Biochemist: What is the target, and where does the binder sit?

Structural biologist: It is a DUF2795 domain-containing protein from Ktedonobacteraceae. A 94-residue minibinder lies against its helices and neighbouring loops, mainly through the binder's fourth helix. All structures and binding outcomes here are predicted, not measured.

Biochemist: The target sequence is: MSQQPANPAQVEKCLKGMDYPADKQEVINYAKQHGADTQVEQALNRLPNETFNKPTDVSKAIGEMDRGQR

The starting binder, our first parent sequence, is: HNLGRPMSPAELDAAFLQGLKDLERYFDRAEATGSPRDLRRAKRAYFRLEDDWRRVVRAQGYSTLEEFFYSPENEMLFGTYYEELEAYREWYFQ

In the model, does p.Thr80Asp with p.Glu83Met tighten or loosen the complex?

Structural biologist: It loosens the modelled complex. In binder helix 4, Met83 gives up a salt bridge to target Lys16 but reaches Pro8, Val11 and Ile62. Asp80 pairs with target Arg67, yet loses threonine's contact with Pro8 and sits near Asp66. Repulsion between the two acids may outweigh the new packing.

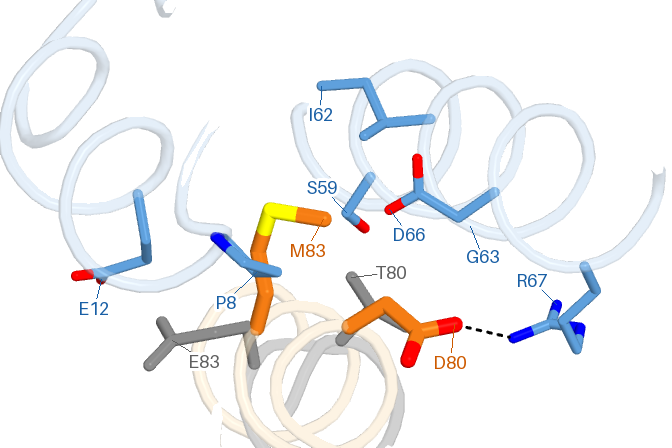
Substitutions p.Thr80Asp and p.Glu83Met, old side chains gray and new orange, with target Pro8, Ile62, Asp66 and Arg67 in blue. In every panel, a dashed line is a polar contact in that particular model; the discussion ignores those that don't recur across predictions.

Biochemist: Is the candidate with p.Asp13Gln and p.Tyr88Val a stronger binder than the parent sequence?

Structural biologist: No, it is predicted to be far weaker. Binder Asp13, in helix 1, normally pairs with target Arg70, while binder Tyr88 rests against target Thr56. The candidate cannot be placed reliably, so the lost charge and lost ring are only possible causes.

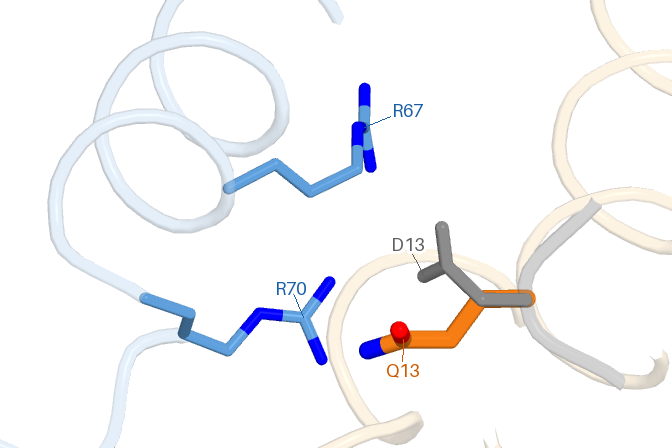
Substitution p.Asp13Gln, overlaid on the parent's pose, with target Arg67 and Arg70.

Biochemist: How do p.Glu75Asp and p.Ala87Leu alter recognition of the target?

Structural biologist: Predicted recognition worsens sharply, leaving no dependable arrangement. The parent's Glu75 reaches target Asn7, Ala9 and Lys13, and its Ala87 nestles against target Pro55 and Thr56. Aspartate may fall short, or leucine may be too bulky.

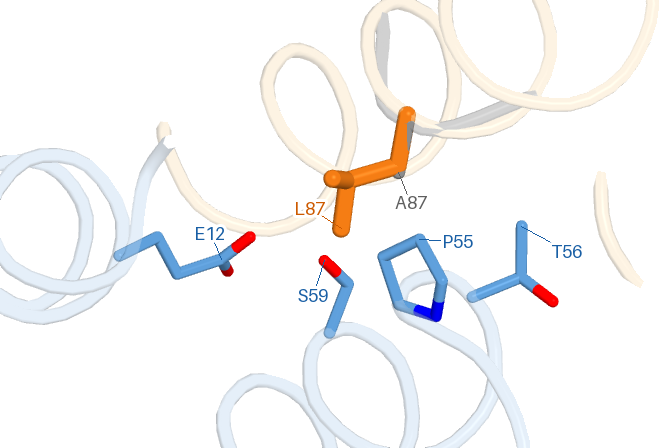
Substitution p.Ala87Leu, overlaid on the parent's pose, with target Pro55 and Thr56.

Biochemist: Characterise the effect of p.Tyr88Pro with p.Tyr92Trp.

Structural biologist: Very unfavourable: predicted binding suffers, and the binder's placement becomes uncertain. Proline removes the ring lying on target Thr56 and probably distorts helix 4, since it cannot donate a backbone hydrogen bond. Binder Tyr92 only grazes target Lys54 and Thr56, and tryptophan's contribution is unclear.

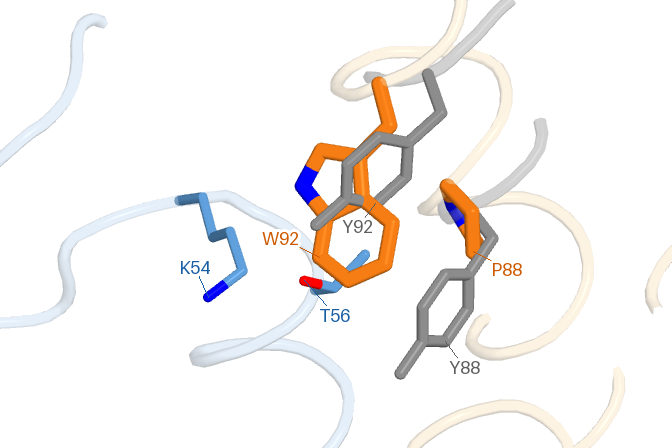
Substitutions p.Tyr88Pro and p.Tyr92Trp, overlaid on the parent's pose, with target Lys54 and Thr56.

Biochemist: True or false: p.Glu84Val makes the binder weaker.

Structural biologist: True, much weaker in the prediction, with no trustworthy complex. Binder Glu84 lies along target Ser59 and Lys60. A long acidic side chain plausibly suits that positively charged neighbourhood better than short, branched valine, which is also a poorer helix former.

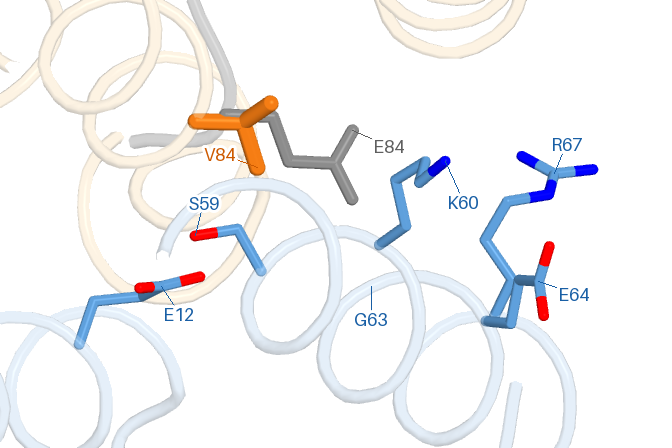
Substitution p.Glu84Val with target Ser59, Lys60 and Arg67.

Biochemist: Does p.Thr80Ser with p.Glu83Met tighten or loosen the complex?

Structural biologist: It tightens the modelled complex greatly, and this candidate becomes the parent sequence. Met83 removes a negative charge beside target Glu12 and settles against Pro8, Val11, Ser59 and Ile62, a mostly nonpolar patch. Ser80 merely brushes the target, while binder Tyr70, in helix 3, gains contacts with target Pro8 and Ala9 and a hydrogen bond to Glu12. The first candidate also carries Met83, so the comparison favours serine over aspartate at position 80.

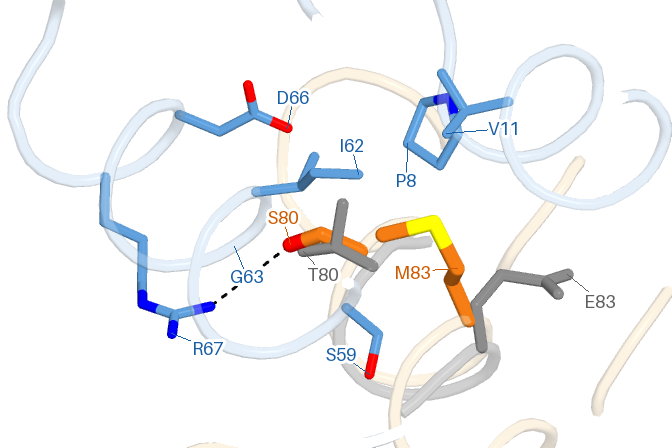
Substitutions p.Thr80Ser and p.Glu83Met with target Pro8, Val11, Ile62 and Asp66.

Biochemist: Do p.Leu17Ile and p.Glu75Asp give a stronger binder than this parent sequence?

Structural biologist: No, a far weaker one by prediction. Ile17, in helix 1, loses a marginal contact with target Arg67. Asp75 keeps the hydrogen bond to target Ala9's backbone and adds one to Asn7, but leaves Pro8. The cost may lie elsewhere: binder Tyr70 loses its bond to target Glu12, and binder Glu84 its salt bridge to target Arg67.

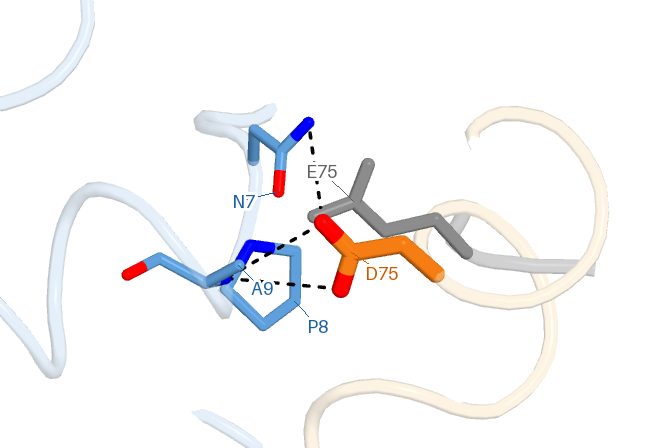
Substitution p.Glu75Asp with target Asn7, Pro8 and Ala9.

Biochemist: How do p.Tyr70Phe and p.Glu75Tyr alter recognition?

Structural biologist: Modelled recognition worsens. Without a hydroxyl, Phe70 cannot hydrogen-bond to target Glu12, and it retains only Ala9. Tyr75 meets target Asn7 instead of Pro8 and Ala9. Either substitution could be responsible.

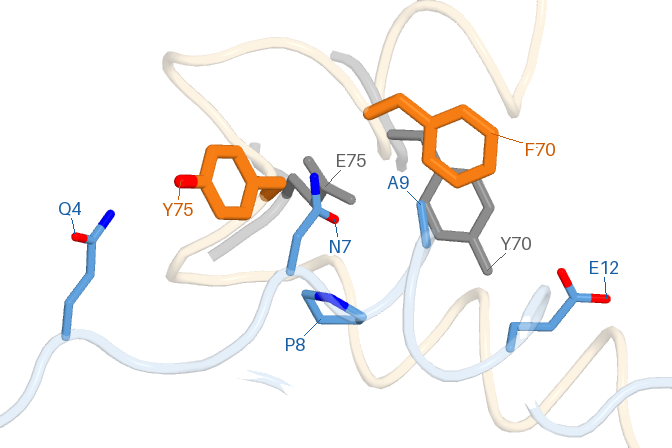
Substitutions p.Tyr70Phe and p.Glu75Tyr with target Asn7, Pro8, Ala9 and Glu12.

Biochemist: Characterise the effect of p.Met76Tyr with p.Met83Leu.

Structural biologist: Unfavourable: computed binding suffers. Tyr76 stays on target Pro5 and adds a hydrogen bond to Ser2. Leu83 keeps most of methionine's partners but trades target Pro8 for Glu12, and binder Glu75 loses its bond to target Ala9. Branched leucine may fit the patch less well, though this pair cannot establish that.

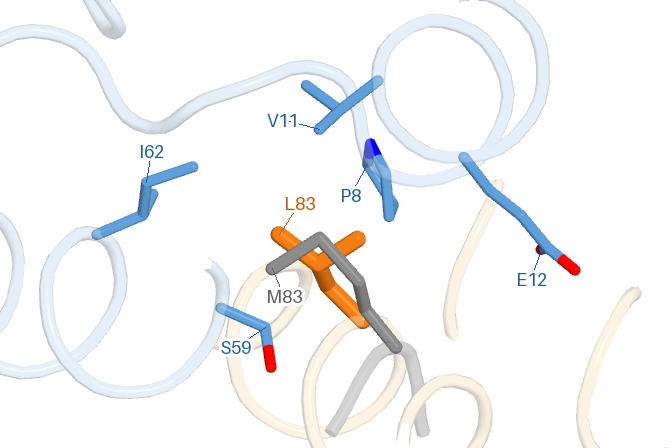
Substitution p.Met83Leu with target Pro8, Val11, Glu12 and Ile62.

Biochemist: True or false: p.Tyr70Phe with p.Tyr92Phe weakens binding.

Structural biologist: True, predicted binding falls steeply. Phe92 still contacts target Lys54, but Phe70 again loses target Pro8 and Glu12, and binder Glu75 loses its hold on target Pro8 and Ala9's backbone. Both Phe70 candidates fare worse, which suggests the hydroxyl matters, although neither isolates it.

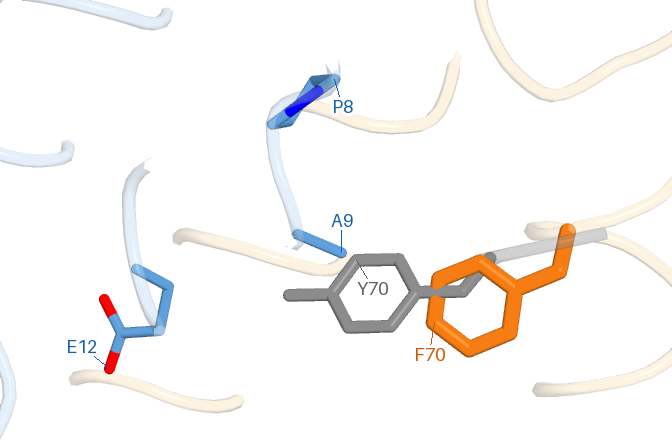
Substitution p.Tyr70Phe with target Pro8, Ala9 and Glu12.

Biochemist: Do p.Met76Leu and p.Trp91Gln tighten or loosen the complex?

Structural biologist: They loosen the modelled complex considerably. Leu76 scarcely reaches target Pro5, methionine's partner. Binder Trp91 covers target Tyr20, Lys54 and Pro55, whereas Gln91 gives up Tyr20 and hydrogen-bonds to target Thr56. Binder Tyr70 also loses its bond to target Glu12. The new polar contacts apparently cannot make up for these losses.

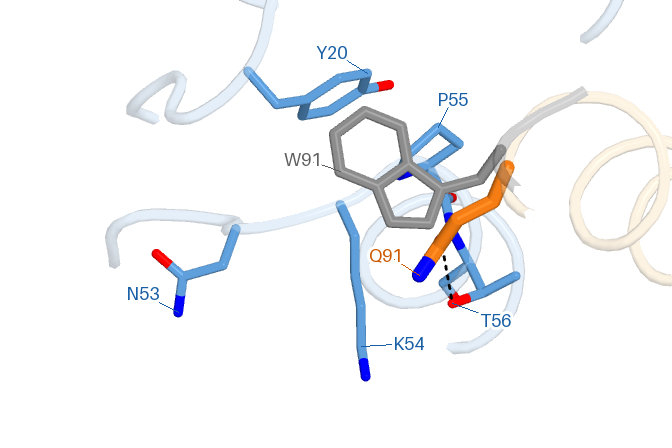
Substitution p.Trp91Gln with target Tyr20, Lys54, Pro55 and Thr56.

Biochemist: Is the p.Ala87Gln candidate stronger than the parent sequence?

Structural biologist: No, it is expected to be much weaker, and no convincing placement emerges. Binder Ala87 tucks its methyl group against target Pro55 and Thr56. Glutamine probably lacks room there, consistent with the earlier Leu87 candidate.

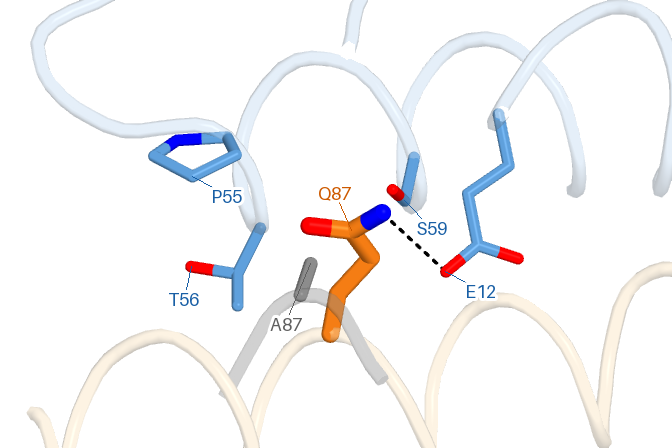
Substitution p.Ala87Gln with target Pro55, Thr56 and Ser59.

Biochemist: How does p.Glu75Val alter recognition?

Structural biologist: Predicted recognition improves, and Val75 joins the parent sequence. It leans on target Asn7, giving up glutamate's contact with Pro8 and bond to Ala9's backbone. Target Pro8 meanwhile gains binder Ser80 and loses binder Tyr70. These contacts do not clearly explain the gain, but the backbone bond appears dispensable.

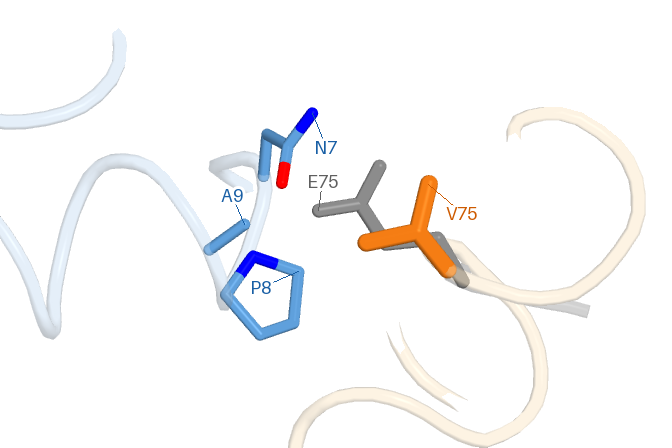
Substitution p.Glu75Val with target Asn7, Pro8 and Ala9.

Biochemist: Characterise the effect of p.Met83Glu with p.Ala87Ser.

Structural biologist: Unfavourable: modelled binding suffers. Glu83 leaves target Val11, Ser59 and Ile62 and returns an acid to the vicinity of Glu12. Ser87 keeps target Thr56 but loses Pro55, and binder Trp91 slips off target Tyr20. Lost nonpolar packing seems to outweigh a salt bridge gained between binder Glu90 and target Lys16.

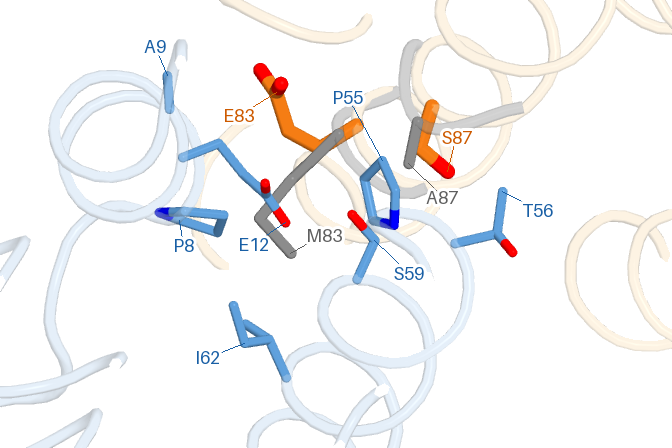
Substitutions p.Met83Glu and p.Ala87Ser with target Glu12, Pro55, Thr56 and Ile62.

Biochemist: True or false: p.Met76Tyr with p.Ser80Thr makes the binder weaker.

Structural biologist: False, it is predicted to be stronger, and both enter the parent sequence. Tyr76 keeps methionine's contacts with target Pro5 and Asn7, adding packing and a hydrogen bond at Gln4. Thr80 extends beyond target Pro8 to Gly63 and Asp66, and hydrogen-bonds to Arg67. Either may help, although Tyr76 also appears in the poorer Leu83 candidate, so it guarantees no gain.

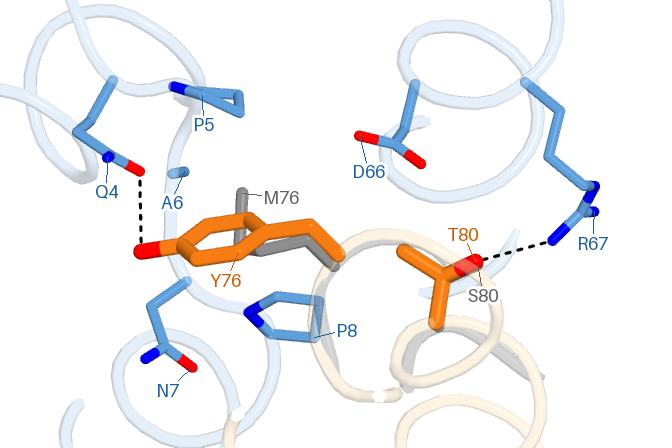
Substitutions p.Met76Tyr and p.Ser80Thr with target Gln4, Pro5, Asp66 and Arg67.

Biochemist: Do p.Tyr76Phe and p.Gly79Ser tighten or loosen the complex?

Structural biologist: They loosen the predicted complex greatly. Phe76 retains target Pro5 but loses Gln4 and Asn7. Ser79 presses on target Pro8, which glycine only skims, while binder Tyr70 and Val75 lose that proline. The missing hydroxyl, crowding by serine, or both could explain it.

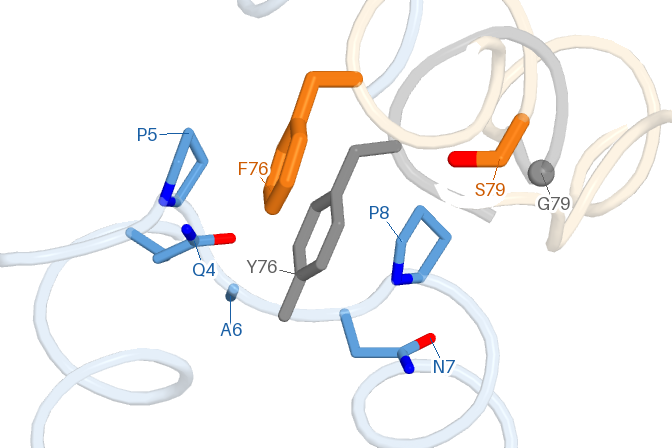
Substitutions p.Tyr76Phe and p.Gly79Ser with target Gln4, Pro5, Asn7 and Pro8.

Biochemist: Which candidate ranks best overall?

Structural biologist: The one carrying p.Glu75Val, p.Met76Tyr and p.Glu83Met, with position 80 back at threonine. It is predicted to bind far better than the start, with a confidently modelled interface. Its sequence is: HNLGRPMSPAELDAAFLQGLKDLERYFDRAEATGSPRDLRRAKRAYFRLEDDWRRVVRAQGYSTLEEFFYSPENVYLFGTYYMELEAYREWYFQ

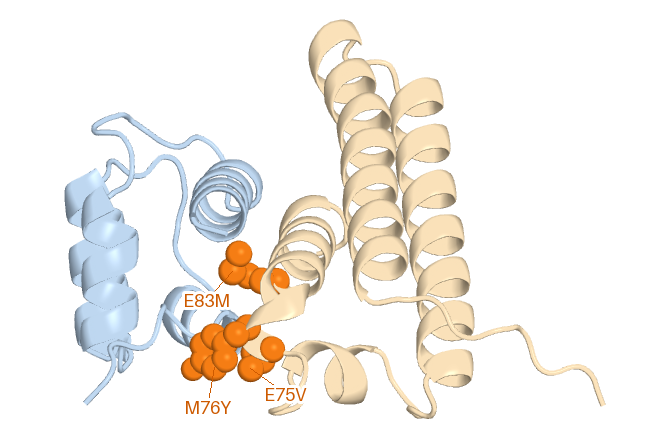
The whole final complex, target pale blue and binder pale orange, with side chains that differ from the start as orange spheres.

Biochemist: What does this target want from a binder?

Structural biologist: The predictions favour a helix with a largely nonpolar face and polar contacts around it. On the binder, that means flexible Met83 against target Pro8, Val11 and Ile62, tiny Ala87 against target Pro55 and Thr56, and broad Trp91 over target Tyr20, Lys54 and Pro55. Position 80 suits a small neutral residue, 84 a glutamate near target Lys60 and Arg67, and 75 valine over glutamate.

They also favour binder tyrosines at 70 and 76, hydrogen-bonding to target Glu12 and Gln4, and keeping binder Gly79 and Tyr88, though that evidence comes from paired substitutions. They argue against acids at binder positions 80 and 83, which face target Asp66 and Glu12, against bulk at 87, and against proline within the binding helix.